# Reviewing an antibody interface on bacterial S-adenosylmethionine decarboxylase

An isoleucine on a strand of bacterial S-adenosylmethionine decarboxylase marked the centre of this site, where an antibody Fv both paired with its backbone and packed against it. All structures described here were modelled, and the binding outcomes were predicted from those models rather than measured.

Target sequence: MPYKRIVIDGVRHYGKHVILTASGCNAALLEKVKIADFCRDMVKRIDMVAFGEPFVERFGDGDEVGISAVQLIQTSAITIHTNDEARDMYLDVFSCKDFEADAVVQAVKDWFAPAGIESQTLLRK

Starting Fv: VH: EVQLVESGGGLVQPGGSLRLSCAASGFQFRSYYMNWVRQAPGKGLEWVGEIRSKSKSYTTHYAESVKGRFTISRDDSKNSLYLQMNSLKTEDTAVYYCARQFWLKIRNDPPIYYIDPWGQGTTVTVSS VL: DIVMTQTPLSLSVTPGQPASISCKSSQSLLLSDGKSFVNWVLQKPGQSPQRLIYEVSYRASGVPDRFSGSGSGTDFTLKISRVEAEDVGVYYCMQGIGPPTFGQGTKLEIK

Predicted structure:
Amino acid sequence: MPYKRIVIDGVRHYGKHVILTASGCNAALLEKVKIADFCRDMVKRIDMVAFGEPFVERFGDGDEVGISAVQLIQTSAITIHTNDEARDMYLDVFSCKDFEADAVVQAVKDWFAPAGIESQTLLRK
Amino acid sequence: EVQLVESGGGLVQPGGSLRLSCAASGFQFRSYYMNWVRQAPGKGLEWVGEIRSKSKSYTTHYAESVKGRFTISRDDSKNSLYLQMNSLKTEDTAVYYCARQFWLKIRNDPPIYYIDPWGQGTTVTVSS
Amino acid sequence: DIVMTQTPLSLSVTPGQPASISCKSSQSLLLSDGKSFVNWVLQKPGQSPQRLIYEVSYRASGVPDRFSGSGSGTDFTLKISRVEAEDVGVYYCMQGIGPPTFGQGTKLEIK
């Protein structure tokens, strides 16, 4: 399966998926421009190539108001969903090229200064 | 800029009570866990206790040396943290610091906690 | 409680010379990913504590690169490659896996 290029202990995987929830983020989370810039910076930190500009839009009403974003990268995608009232960020980084999960955690800390982070890394066969 | 300003320290007799306050600004106080840490004269740092956020039901935890005598509370509407100290002993003499707590949970590991920033401290002296 | 033990408790260092501080935990601080989480805090004379190093080896904002942290499991080290006069103070290691506990502190002085 030559398209499965991530090899760990002799096992080929299609991709690496970092799933991250950041709680109690700062006010940058409320700004579409900051989220777009974060996407651009994330692509650099994980050593990837963006495919087009980040798509960033506001959704919801009442207590569900937030921002959703998608940044395509040439092997995969970054997706973000936020909640304005809670200042929560739900981030997915999925790539067919290997990358450091710690770089994702550090970027979130640098941009949004959350009160806490929960992160998991999955390998996709 | 994150700021933590403690107040309410002073001189008190053994067996007395004192209430410390900490005013927070520059961050979303309601989302963070908060700590009290103390430092006796010429000694090292000693964790006193924590209070968690509303999403964790404001749960508190205390060092054994103060358990049952000290109570930590918070008022998220006033961005304020409090320490009620009862039945004070001479060994409670210290500078008391208010400090913010960040947490990180990786996979199924228990959360880990970081303390930053620290306030400037308020001095409590317990003597006859 | 996890006991954090620092050595030495006091250092007197000539300016420009290196310094090294050891911190040992009473139990392993390893997480399931093989990483450990220890912080270093500096208290300069007359000041409140401030974070110096987090997650074993990451420098806090504004901390010079002459400071470095290393270690894993139960053994952790803070190094200063070239001590300067502004580095005087008491250095504490801290763990945050259980209820937070601090080392006894290492007082750094200029000789």

Binder residues carry HC or LC for the heavy or light chain, numbered sequentially along each rather than by an antibody scheme. All other residues belong to the target.

In the starting design, CDR-H3 ran beside the target strand from Ala115 to Ser119, making backbone hydrogen bonds through HC Trp103, HC Lys105 and HC Arg107. HC Phe102, HC Trp103 and HC Leu104 gathered around the central isoleucine, Ile117. CDR-H1 reached Glu85, Arg87 and the loop around Pro114, while the light chain formed salt bridges with Asp102 and Lys109 on a helix.

## The heavy chain at either end of the target strand

Step 1. With HC Tyr32Phe installed, the design was predicted to be a far superior binder to the start. The CDR-H1 tyrosine had hydrogen-bonded to the Ala113 backbone and rested against Pro114 and Ala115. Phenylalanine gave up the bond but kept the packing, and HC Trp103 gained contact with Glu118. Partly burying the hydroxyl may have cost more than its bond repaid. The change was carried forward.

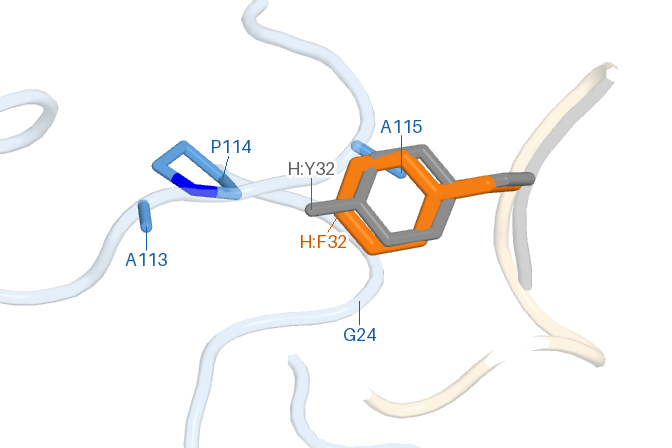
HC Tyr32Phe near Ala113, Pro114 and Ala115, with the old side chain gray, the new one orange and target residues blue. The close-ups each come from a single predicted structure, whose polar contacts are dashed; the text counts only contacts that most of the models share.

Step 2. Relative to the best design so far, HC Arg107Asn made the Fv a far better predicted binder. Both residues paired with the Ser119 backbone, but asparagine added a hydrogen bond to the backbone of Thr121. Its short amide plausibly secured CDR-H3 farther along the strand, with less flexibility to lose than arginine. This change was also kept.

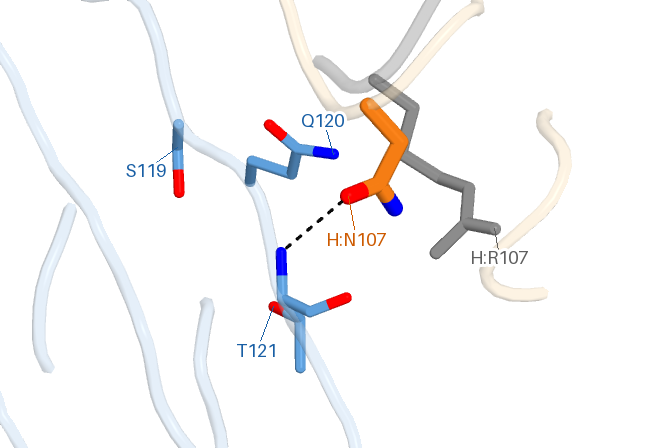
HC Arg107Asn beside target Ser119, Gln120 and Thr121.

## The light chain against the helix

Step 3. For LC Lys35Pro, computed binding stayed about level with the best design so far. By this stage the CDR-L1 lysine only grazed Glu100 and Asp102, and proline made no lasting contact. LC Glu55 and LC Tyr58 also lost their contacts with Gln106, suggesting that this edge contributed little. The lysine stayed.

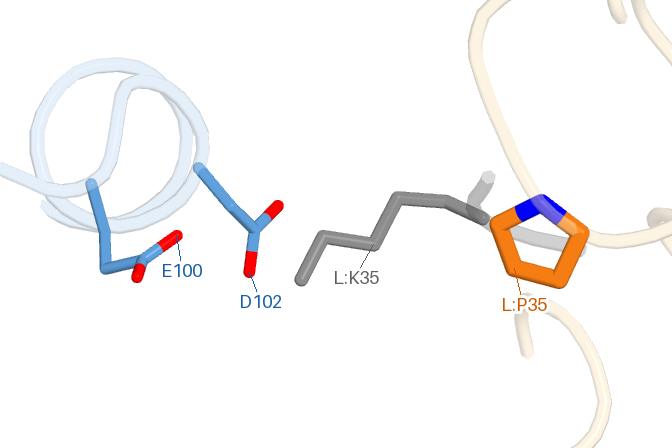
LC Lys35Pro near target Glu100 and Asp102.

Step 4. In the model, LC Tyr58Pro probably left recognition of the target intact. The CDR-L2 tyrosine had leaned on Gln106. Proline lost that contact, and the hydrogen bond from LC Glu55 to Gln106 went too. These interactions again appeared dispensable, but the change offered no advantage and was set aside.

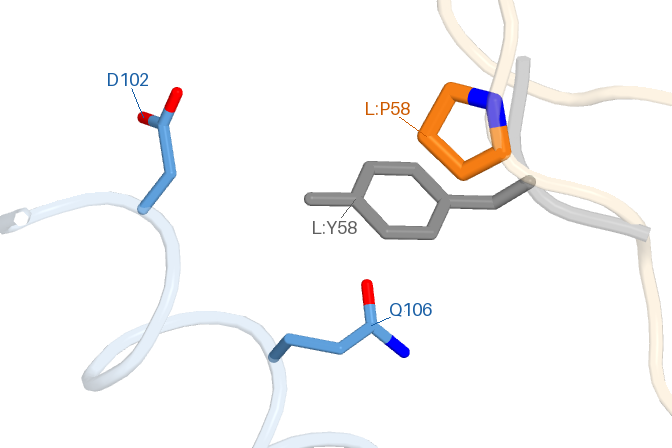
LC Tyr58Pro near target Asp102 and Gln106.

## CDR-H3 along the strand and helix

Step 5. With HC Ile106Thr in place, the Fv was predicted to be inferior to the best design so far. Either side chain merely brushed Ser119, and LC Tyr58 came away from Gln106, a loss tolerated earlier. The contacts did not explain the decline, and isoleucine was retained.

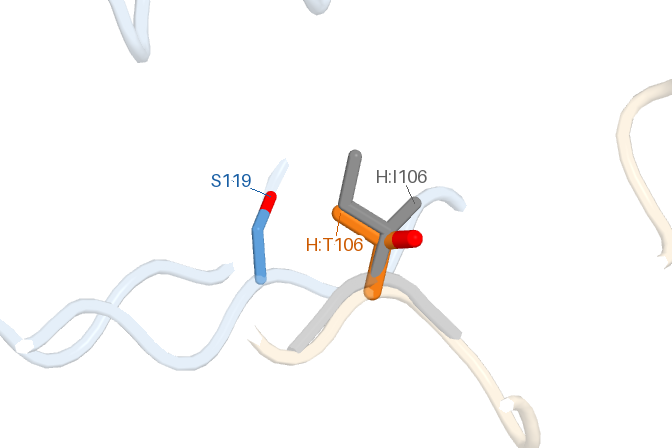
HC Ile106Thr beside target Ser119.

Step 6. Against the best design so far, HC Lys105Phe gave a far poorer predicted binder. The backbone bonds to Ile117 and Ser119 survived, as did packing against Glu118, and HC Trp103 even gained packing with Ser23 and Ala115. A likely reason was that lysine offered acidic Glu118 a positive charge, even without a salt bridge, whereas phenylalanine offered a nonpolar ring. The change was dropped.

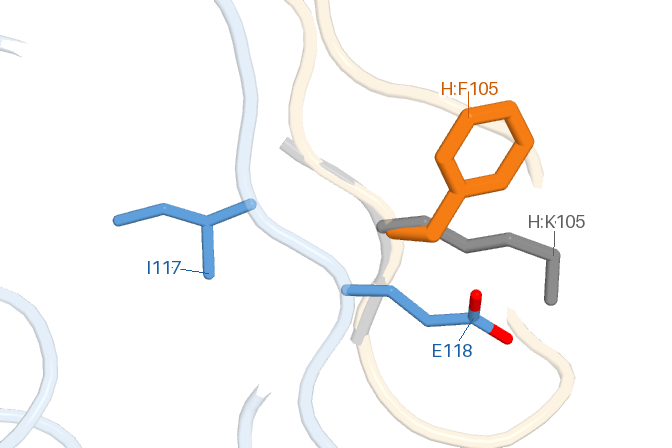
HC Lys105Phe against target Ile117 and Glu118.

Step 7. For HC Tyr114Lys, modelled binding deteriorated from the best design so far. The tyrosine had lightly touched Lys109, and its replacement put a positive charge near that lysine, probably causing repulsion. HC Gln28 gained a hydrogen bond to Arg87, while LC Glu55 and LC Tyr58 let go of Gln106. Tyrosine was kept.

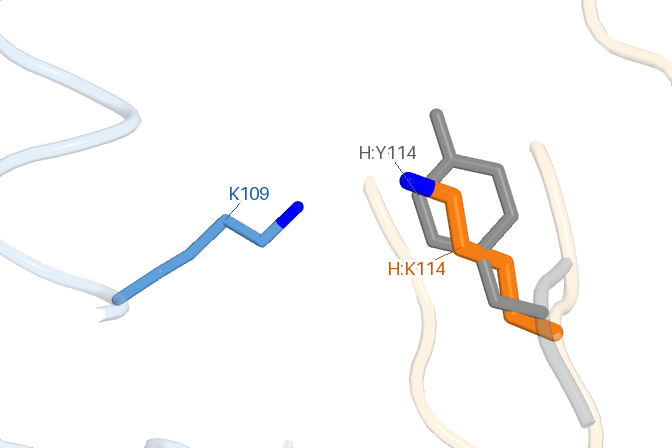
HC Tyr114Lys near target Lys109.

Step 8. According to the model, HC Leu104Tyr probably impaired recognition. Leucine had nestled against Val105 on the helix and Ile117 on the strand, and tyrosine met the same partners. This aliphatic patch may have suited a compact, branched side chain better than a long ring with a polar tip. Leucine remained.

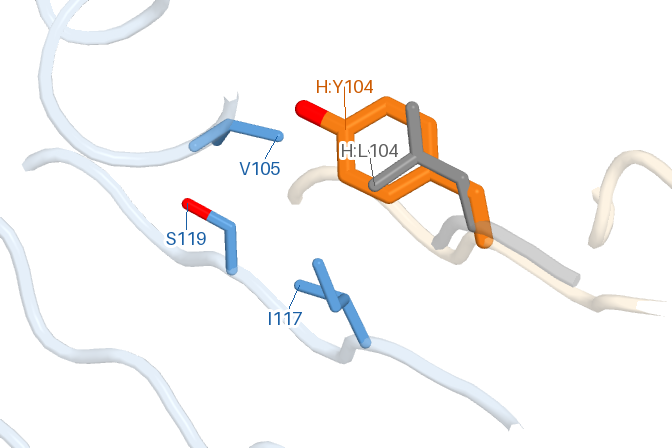
HC Leu104Tyr among target Val105, Ile117 and Ser119.

Step 9. With HC Trp103Leu installed, the binder was expected to be far inferior to the best design so far. Leucine preserved the backbone bonds to Ala115 and Ile117 but lost the tryptophan's packing across Gly116, Ile117 and Glu118. The contacts of LC Glu55 and LC Tyr58 with Gln106 also lapsed. Glycine leaves a strand's surface open, and the broad indole probably covered it as leucine could not. Tryptophan was retained.

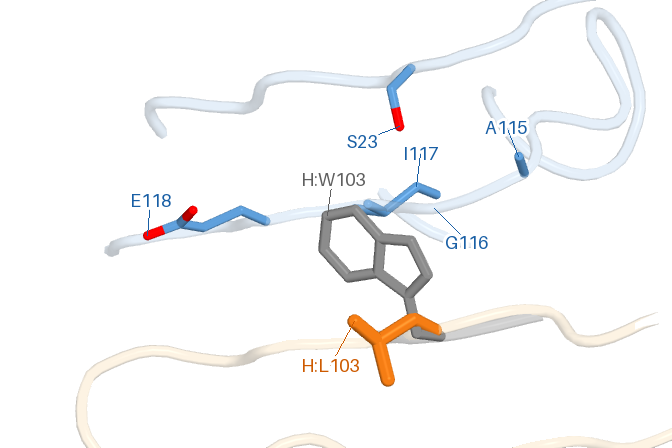
HC Trp103Leu over target Ala115, Gly116, Ile117 and Glu118.

Step 10. Compared with the best design so far, HC Phe102Asp made a roughly equivalent binder in the prediction. The ring had touched Lys109, Pro114, Ala115, Gly116 and Ile117, whereas aspartate packed only against Ala115. The contacts did not explain why so much packing could go at so little cost. The change was not adopted.

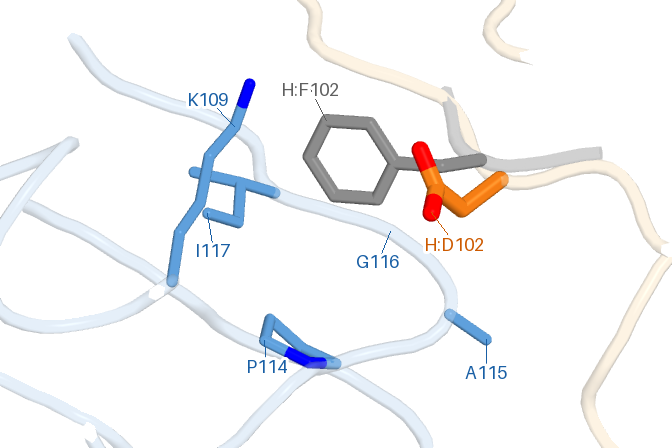
HC Phe102Asp near target Lys109, Pro114, Ala115 and Ile117.

Step 11. For HC Leu104Pro, predicted binding fell far below that of the best design so far. Leucine had lain against Val105 and Ile117, but the variant could not be placed reliably on the target, so its contacts were unknown. Proline restricts the backbone and may have distorted the stretch whose flanking residues paired with the strand. It was discarded.

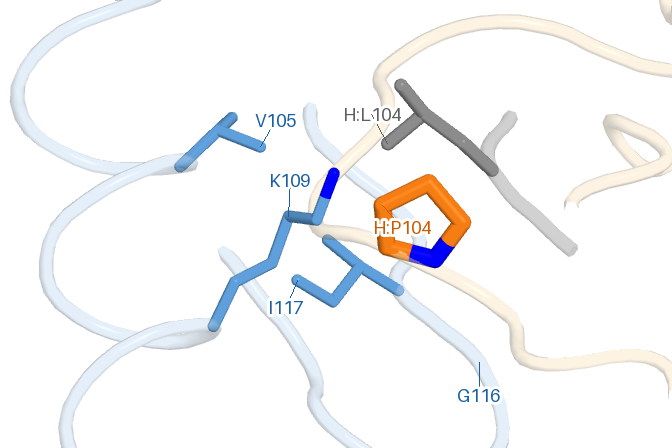
HC Leu104Pro laid onto the earlier design's pose, near target Val105, Lys109, Gly116 and Ile117.

## CDR-H1 beside Glu85 and Arg87

Step 12. As modelled, HC Arg30Lys probably preserved recognition. The arginine, bonded to the Glu85 backbone at the start, only skimmed that residue in the best design so far. Lysine kept the charge without holding any contact, consistent with a peripheral position. Arginine stayed.

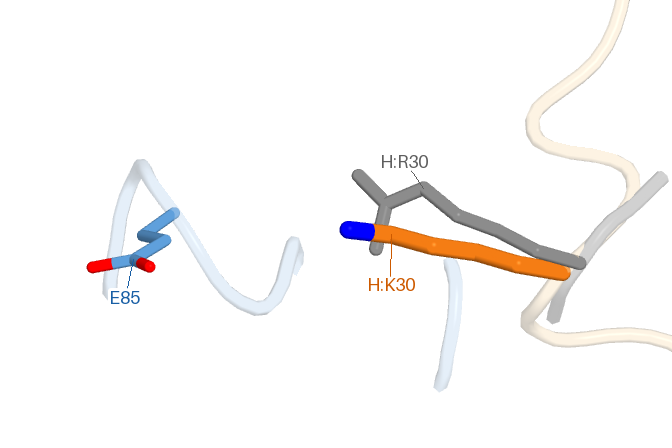
HC Arg30Lys near target Glu85.

Step 13. With HC Gln28Ile in place, the Fv was predicted to be about equivalent to the best design so far. Glutamine had made glancing contact with Gly24, Cys25 and Arg87, while isoleucine packed against Arg87. Nonpolar contact with a flexible, charged residue may have been worth little, and the change was not carried forward.

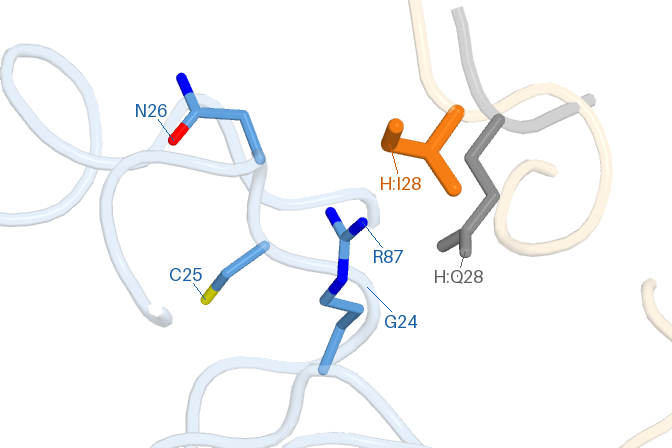
HC Gln28Ile near target Gly24, Cys25 and Arg87.

## CDR-L3

Step 14. Relative to the best design so far, LC Pro100Ile produced a better predicted binder. Neither residue held a steady contact with the target, so the interface offered no direct explanation. An effect on loop shape or on pairing with the heavy chain was possible but unproven. The change joined HC Tyr32Phe and HC Arg107Asn.

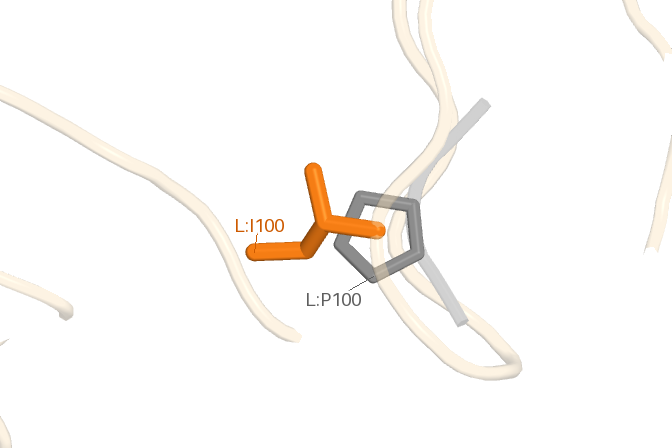
LC Pro100Ile, with no target residue close enough to be drawn.

## The Pro114 loop and the helix face

Step 15. For HC Phe32Met, computed binding weakened relative to the best design so far. Phenylalanine had covered Pro114 and Ala115, but methionine reached only Ala115. Aromatic rings often stack well on proline. Together with the tyrosine result, this suggested a preference for a ring without a hydroxyl, and phenylalanine was kept.

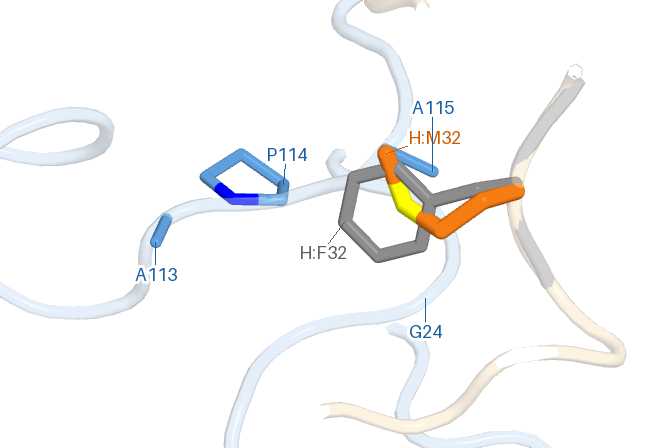
HC Phe32Met beside target Ala113, Pro114 and Ala115.

Step 16. Per the model, LC Tyr58Arg probably left recognition much as it was. In the best design so far, the tyrosine hydrogen-bonded to target Asp102 and rested on Gln106. Arginine kept that packing and formed a salt bridge with Asp102, whose benefit may have been offset by stripping water from the charges. Tyrosine remained.

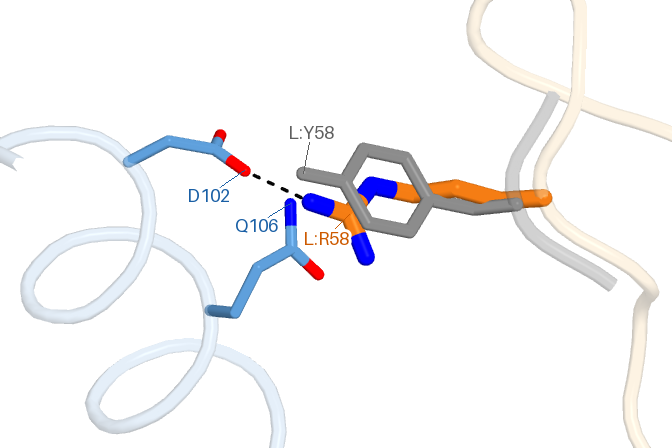
LC Tyr58Arg against target Asp102 and Gln106.

## The whole interface

The best design overall combined HC Tyr32Phe, HC Arg107Asn and LC Pro100Ile. It was predicted to bind far better than the start, and its interface was modelled with confidence.

Final Fv: VH: EVQLVESGGGLVQPGGSLRLSCAASGFQFRSFYMNWVRQAPGKGLEWVGEIRSKSKSYTTHYAESVKGRFTISRDDSKNSLYLQMNSLKTEDTAVYYCARQFWLKINNDPPIYYIDPWGQGTTVTVSS VL: DIVMTQTPLSLSVTPGQPASISCKSSQSLLLSDGKSFVNWVLQKPGQSPQRLIYEVSYRASGVPDRFSGSGSGTDFTLKISRVEAEDVGVYYCMQGIGPITFGQGTKLEIK

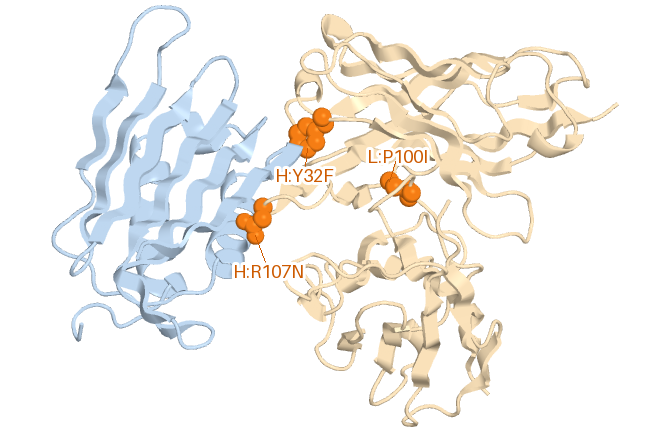
The final complex, with the target pale blue, the binder pale orange and the side chains that differ from the start as orange spheres.

The predictions favored a CDR-H3 paired with the target strand around Ile117. Its preferred side chains were a broad tryptophan at HC 103, a compact aliphatic leucine at HC 104, lysine beside Glu118 at HC 105, and a short amide reaching the Thr121 backbone at HC 107. Over Pro114, they favored a plain aromatic ring at HC 32. Isoleucine was preferred at HC 106 and LC 100, for reasons the contacts did not reveal.

The substitutions tried at HC 28, HC 30, HC 102, LC 35 and LC 58 made little predicted difference, even where contacts were lost. On this evidence, the changes to avoid were a smaller side chain at HC 103, proline or tyrosine at HC 104, a nonpolar ring at HC 105, tyrosine or methionine at HC 32, and a positive charge at HC 114 facing target Lys109.